# Design review: a minibinder against ribosomal protein L7Ae

The target is ribosomal protein L7Ae from Selenomonadaceae. All structures and effects on binding described here come from computation, and none has been measured.

Target sequence: MKDEKIVNLLSMAQRAGRVASGDTAAREAFSGHKAKCVILARDAAEDTKKLYRNMAEKAGIPVYEAMDKESLGNAIGKAQRAAAVLLDRGFSDALKKRLESNQ

Starting design: GNKKYRIFAIPKGEPPKELSTELSPNLTMRDVVQIVKLLLGMSEDDDDEEVAKIMYLKDKNGNLKKVKASMLNKKLSEILKDFPKKQVYVIQQ

The predicted pose of the binder on its target:
């Protein structure tokens, strides 16, 4: 199941300390040029999606829409989360591969 | 300072490349083995001790020391307190 493999990847990235979630941590990741990709929950508010897409565009990094807020939050051991930012190219590349494997 | 730990791969016939940066010091070495499997596309069922055989730490004199089975359940902060670079190398053959 694609979602299960994405959940495992996100859980491992969170344990490794390579996920930023929540507005403060995400903004710090972008300002420090540490952001490598963004995951947006499909049911995130449109203003939230616009914010993250704009930051990602300026940083030249990809945005993926996947999961819902509950699933995304649970995957990283948090309550609901509209977005998460991967801080590590290795995890970002692994995510991309999993999302593209069903093409 | 309190730098997070990094993972480098040394692919056969290629320059070293950084797989992961700024890992949490609270990870165990076994957690790092799982990350290595994930990032290199290895099977989750691969034996942790066998994966450790291609993993190395660089000591204060610059010598590479193999990751040992006795390290697997210890935190990175405990293992690498005496390894000033705080880096894990995966040497692929």
């Amino acid at each position: 199941m694609k979602d299960e493999k994405i959940v495992n990847l996100l859980s491992m990235a969170q344990r490794a300390g390579r996920v930023a979630s929540g507005d403060t941590a995400a903004r710090e990741a972008f300002s420090g040029h540490k952001a490598k990709c963004v995951i947006l929950a499909r049911d995130a508010a449109e203003d939230t999606k616009k914010l993250y897409r704009n930051m990602a565009e300026k940083a030249g990094i990809p945005v993926y829409e996947a999961m819902d807020k509950e699933s995304l939050g649970n995957a990283i051991g948090k309550a609901q989360r509209a977005a998460a930012v991967l801080l590590d190219r290795g995890f970002s590349d692994a995510l991309k591969k999993r999302l593209e494997s069903n093409q | 300072g309190n730098k997070k730990y990094r993972i480098f791969a040394i692919p056969k016939g290629e320059p070293p490349k950084e797989l992961s940066t700024e890992l949490s010091p609270n990870l165990t070495m076994r957690d790092v083995v799982q990350i290595v499997k994930l990032l290199l596309g290895m099977s989750e069922d691969d034996d942790d001790e066998e994966v450790a055989k291609i993993m190395y730490l660089k000591d204060k004199n610059g010598n590479l020391k193999k990751v040992k089975a006795s390290m697997l359940n210890k935190k990175l902060s405990e293992i690498l307190k005496d390894f000033p670079k705080k880096q894990v190398y995966v040497i692929q053959q």

The 93-residue binder meets the target mainly through its second strand and first helix. On the strand, S20 hydrogen-bonds to target D88, T21 to target R18 and D88, and E22 forms a salt bridge with R18. In the following loop, S24 pairs its backbone with that of target A16, while L27 rests against target R15 and A16. On the helix, D31 forms a salt bridge with target R15, and Q34, I35, L38 and L39 cover a patch made of target M12, G90 and F91.

Each variant is built from and compared with the template, the best design so far.

## The helix face and nearby leucines

I35L rearranges a binder helix side chain that lies against target M12. Predicted affinity falls, and the variant has no reliable placement on the target. Since the two residues are the same size, the position of the branch probably matters.

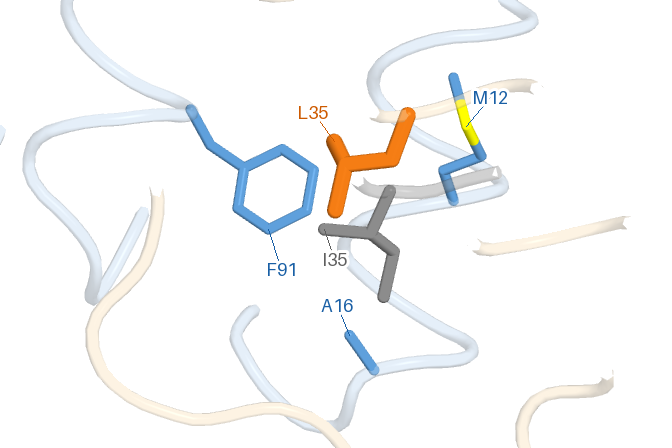
Binder edit I35L, with the old side chain in gray, the new one in orange, and target M12, A16 and F91 in blue. Throughout, dashed lines are the polar contacts of just the one model drawn; the text counts only contacts that most of the models share.

L23A shortens a strand residue that only grazes target A16. The edit is expected to reduce affinity, and the binding arrangement becomes uncertain. So light a contact hardly explains the loss, but the leucine may support the binder's own fold.

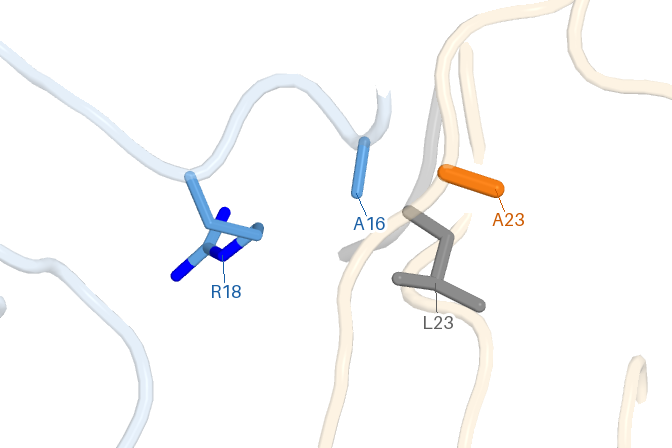
L23A beside target A16 and R18.

L39K and E44N come together, replacing a helix leucine on target G90 and F91 and a loop glutamate that brushes target N8. Predicted affinity drops, with no dependable model of the complex. A charge on the nonpolar patch is a plausible cause, though neither edit is tested alone.

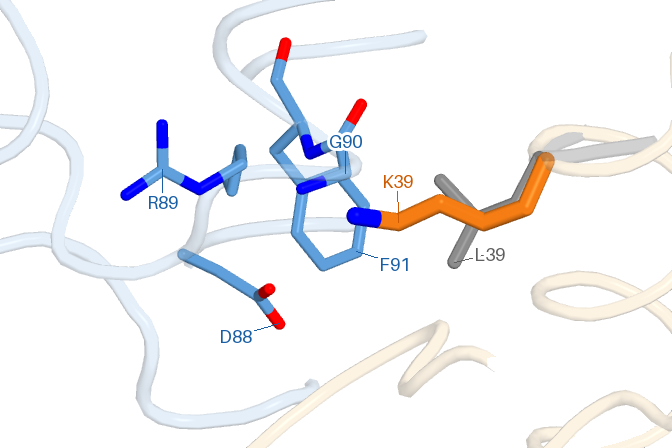
L39K, laid onto the template's pose, near target D88, G90 and F91.

L39T puts a smaller, partly polar residue in place of the same leucine on target G90 and F91. Predicted affinity is about the same, and the template stays. T39 keeps both contacts, although binder L38 loses F91. A short branched side chain apparently covers enough of this site.

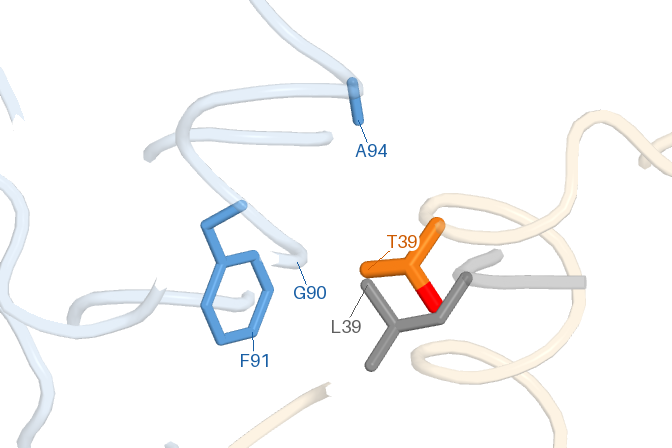
L39T with target G90, F91 and A94.

L23S alters the strand residue at the edge of target A16, while L38M alters a helix residue on target M12 and F91. Together they lower predicted affinity and leave the docking unresolved. Either lost hydrophobic bulk at 23 or added flexibility at 38 could be responsible.

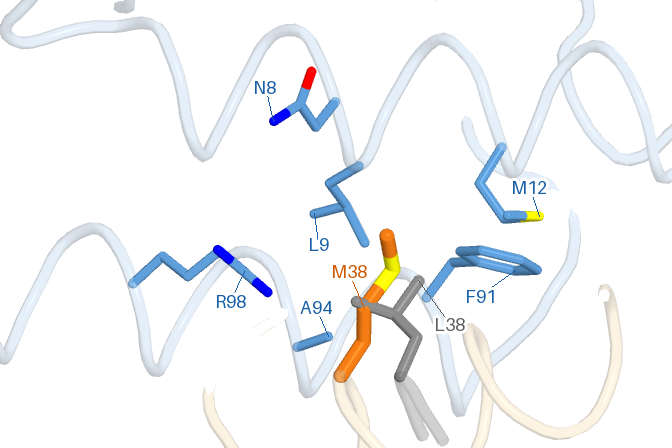
L38M among target L9, M12, F91 and R98.

L27Y brings an aromatic ring to the loop position resting on target R15 and A16. This is expected to reduce affinity. No trustworthy pose emerges, but tyrosine may be too bulky for the space that leucine fills.

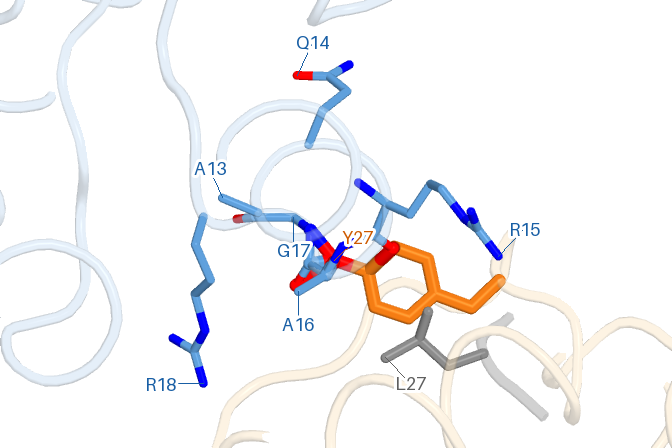
L27Y near target R15, A16, G17 and R18.

I35V removes one carbon from the helix residue on target M12. Predicted affinity declines, and the new contacts cannot be assigned with confidence. Taken with I35L, this suggests that the site favors both the volume and the branching of isoleucine.

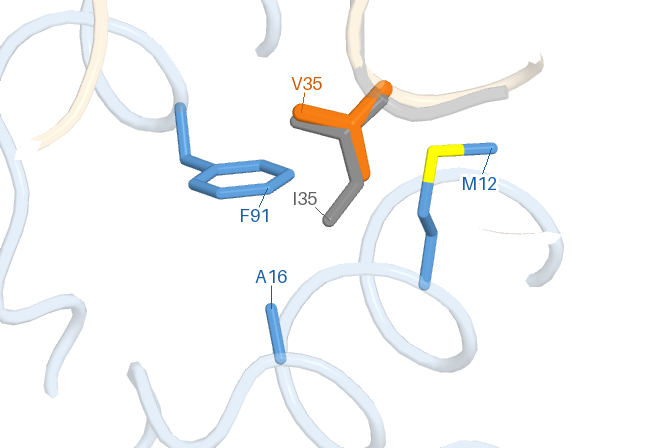
I35V with target M12, A16 and F91.

L39A cuts the side chain over target G90 and F91 back to a methyl group. Predicted affinity falls, and the binder's placement is uncertain. Alanine probably leaves bare a surface that threonine can still cover.

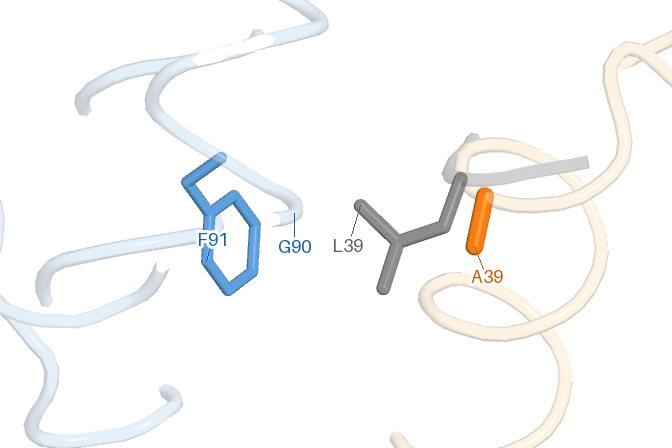
L39A, overlaid on the template's pose, beside target G90 and F91.

## The strand and the loops flanking the helix

L19Q makes a strand residue polar where it lightly touches target D88 and G90. The variant has lower predicted affinity and no well-defined pose. Those marginal contacts offer little explanation, and the cost may lie in the binder's internal packing.

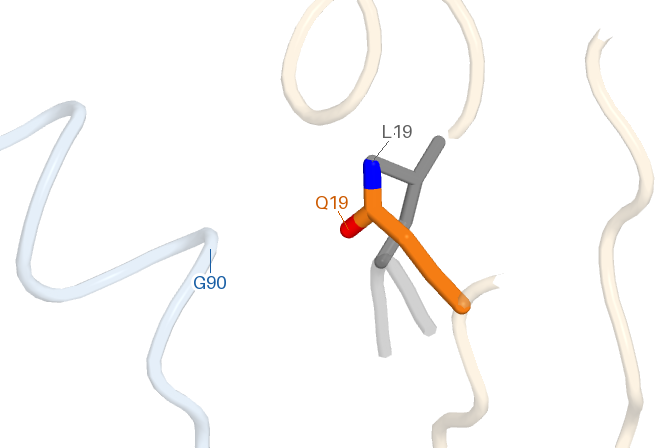
L19Q near target G90.

T21E replaces the strand threonine that makes backbone hydrogen bonds with target R18 and D88 and a further hydrogen bond to R18. Predicted affinity is essentially unchanged, so the template stands. E21 keeps only the backbone bond to R18 and brings its negative charge close to D88. Attraction to the arginine may offset these costs.

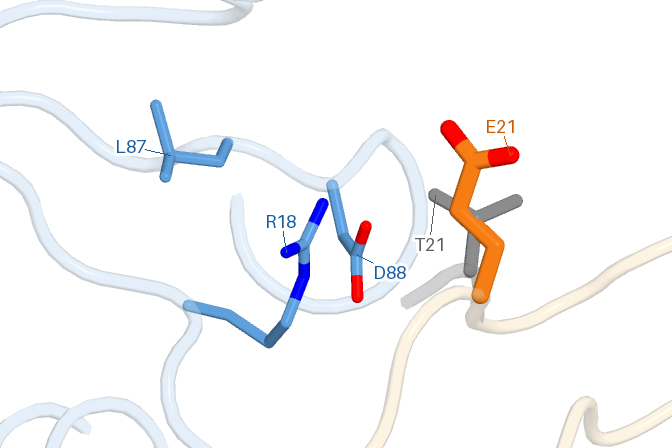
T21E with target R18, L87 and D88.

T21V keeps the shape of that threonine, bonded to target R18 and D88, but swaps its hydroxyl for a methyl. Affinity is predicted to fall, and no convincing complex results. Given that glutamate is tolerated, this position between charged target residues seems to prefer a polar side chain.

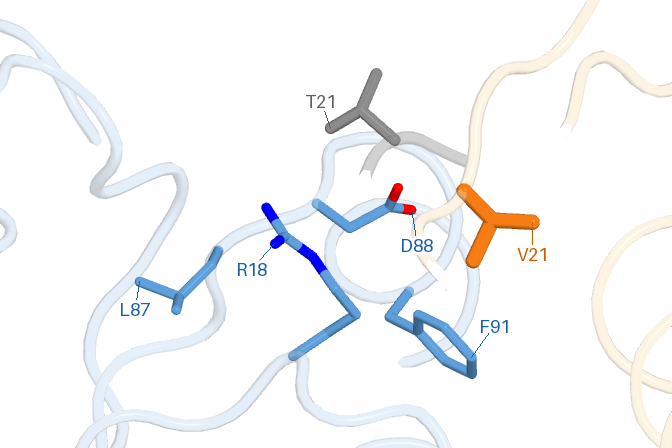
T21V with target R18, L87 and D88.

T21E returns alongside G41D, pairing the edit at target R18 and D88 with one at a loop glycine that has no steady target contact. The pair is expected to enhance affinity, and both edits enter the template. E21 makes backbone hydrogen bonds with R18 and D88, D41 just reaches target K97 and R98, and binder L38 loses target F91. Because T21E alone is neutral, the gain likely comes from placing aspartate near those basic residues, though it may depend on having both edits.

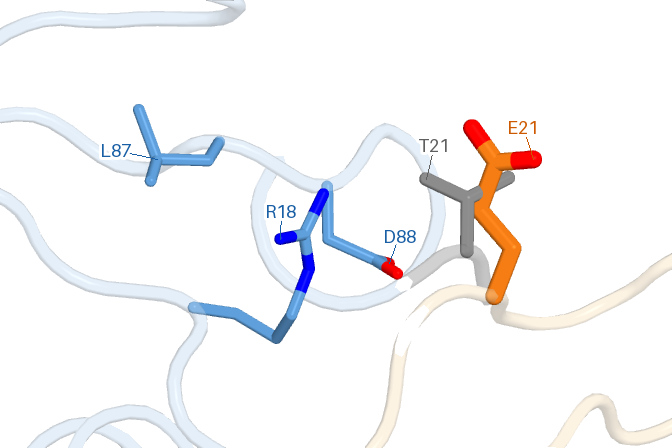
T21E, from the variant that also carries G41D, near target R18, L87 and D88.

L27F places a phenyl ring where the loop leucine meets target R15 and A16. Predicted affinity falls sharply, with no reliable bound arrangement. Both aromatic replacements fare poorly, which points to the ring's bulk or shape more than to tyrosine's hydroxyl.

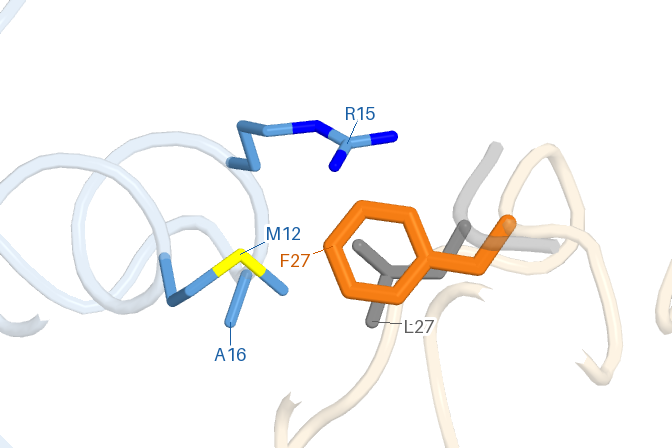
L27F beside target M12, R15 and A16.

## The helix along target M12

L38I shifts the branch of a helix residue that, in this template, contacts only target M12. Predicted affinity rises, and the edit is carried forward. I38 lies against target L9, M12 and F91 and makes a backbone hydrogen bond with target R98. Its shape appears to seat the binder helix more fully on the hydrophobic patch.

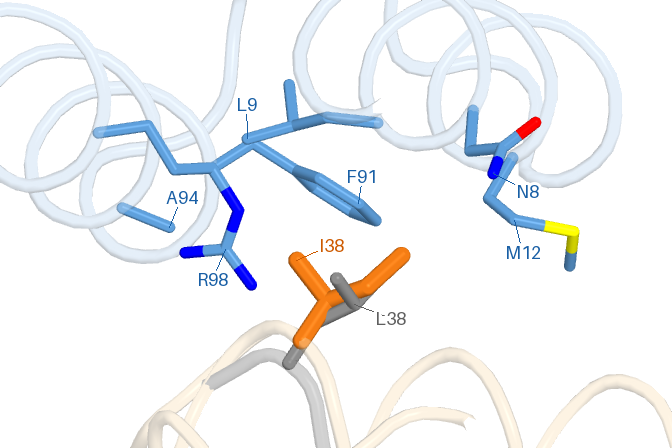
L38I among target L9, M12, F91 and R98.

D31W and L39H change two helix positions: D31 touches target M12 and pairs with R15, while L39 covers target G90 and F91. The combination is expected to reduce affinity greatly, and its pose is unsettled. Loss of the salt bridge, tryptophan's bulk and a polar ring beside F91 could each contribute.

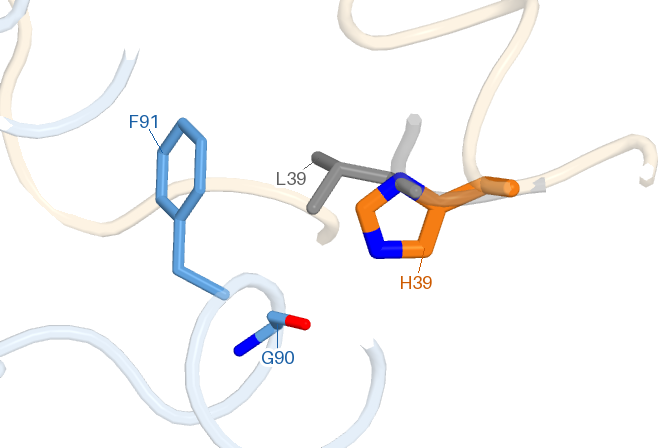
L39H, superimposed on the template's pose, with target G90 and F91.

Q34W enlarges a helix residue lying against target M12. A large fall in predicted affinity follows. W34 still touches M12 but gains no other partner. Elsewhere, binder K4 comes close to the like-charged target R18, and binder D41 gains a salt bridge with target R98. The ring may shift the binder unfavorably, although these contacts do not clearly explain so large a loss.

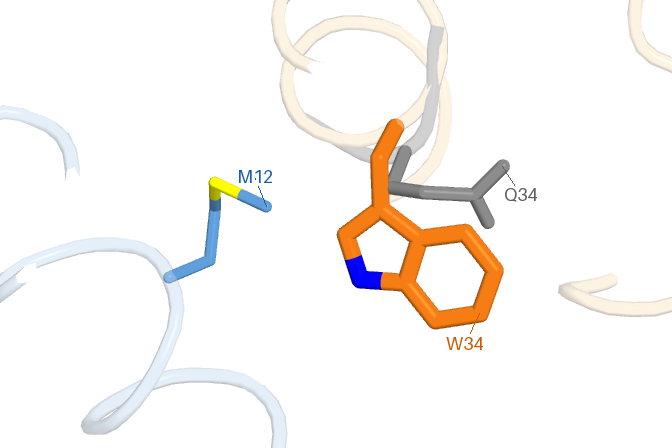
Q34W beside target M12.

## The strand and loop facing target A16 to R18

E22K reverses the charge of the strand residue that rests on target R18 and forms a salt bridge with it. Predicted affinity rises markedly, and this variant becomes the template. K22 still lies against R18, without the salt bridge, and binder I38 loses its contact with target F91. These contacts do not account for the gain, but the result suggests that the original ion pair is dispensable.

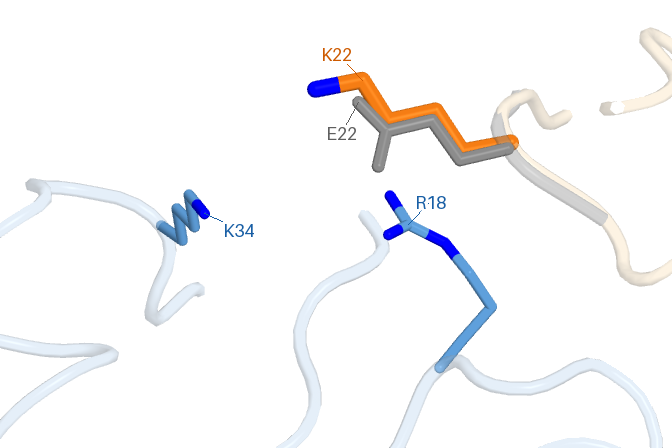
E22K with target R18 and K34.

S24F replaces the small loop residue that sits against target A16 and shares a backbone-to-backbone hydrogen bond with it. Predicted affinity drops steeply, and the template is retained. F24 touches target A16 and G17, but the hydrogen bond is gone. Binder I38 regains target F91, while binder D41 loses the contact and salt bridge it has with target K97 in the template. The ring probably pushes the backbones apart and tilts the binder.

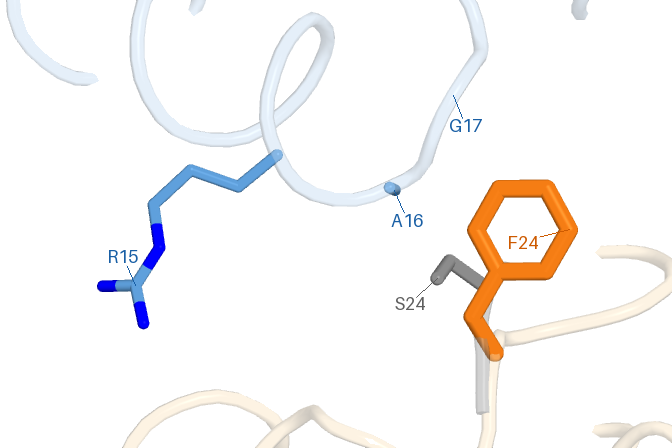
S24F beside target R15, A16 and G17.

## The interface as a whole

The best design carries T21E, E22K, L38I and G41D. Its predicted affinity is far above that of the starting design, and its interface is modelled with confidence.

Final design: GNKKYRIFAIPKGEPPKELSEKLSPNLTMRDVVQIVKILLDMSEDDDDEEVAKIMYLKDKNGNLKKVKASMLNKKLSEILKDFPKKQVYVIQQ

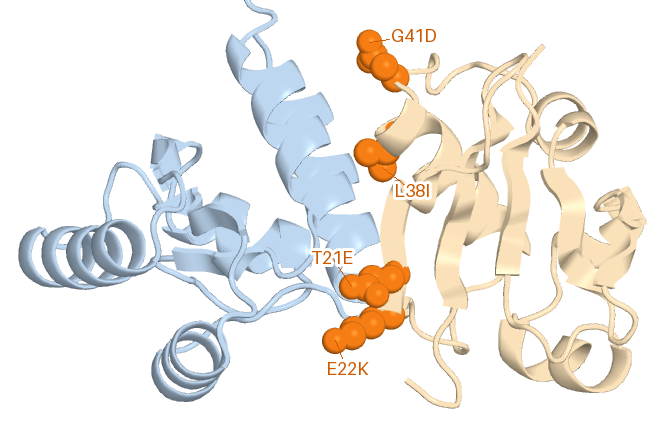
The final complex, with the target in pale blue, the binder in pale orange, and side chains that differ from the start as orange spheres.

The predictions favor a binder helix that lays branched side chains across target L9, M12, G90 and F91. Isoleucine is the preferred residue among those tried at binder positions 35 and 38. Position 39 accepts leucine or threonine, while alanine appears too small. Acidic residues border this patch in the best design, with binder D31 facing target R15 and binder D41 facing target K97.

Along target A16, R18 and D88, the favored arrangement keeps the hydrogen bonds of binder positions 20, 21 and 24. It has a polar residue at 21, lysine in preference to glutamate at 22, a small serine at 24, and leucine at 27.

The predictions argue against aromatic rings at binder positions 24, 27 and 34, and against small or polar replacements for L19 and L23, however lightly those leucines first appear to touch the target.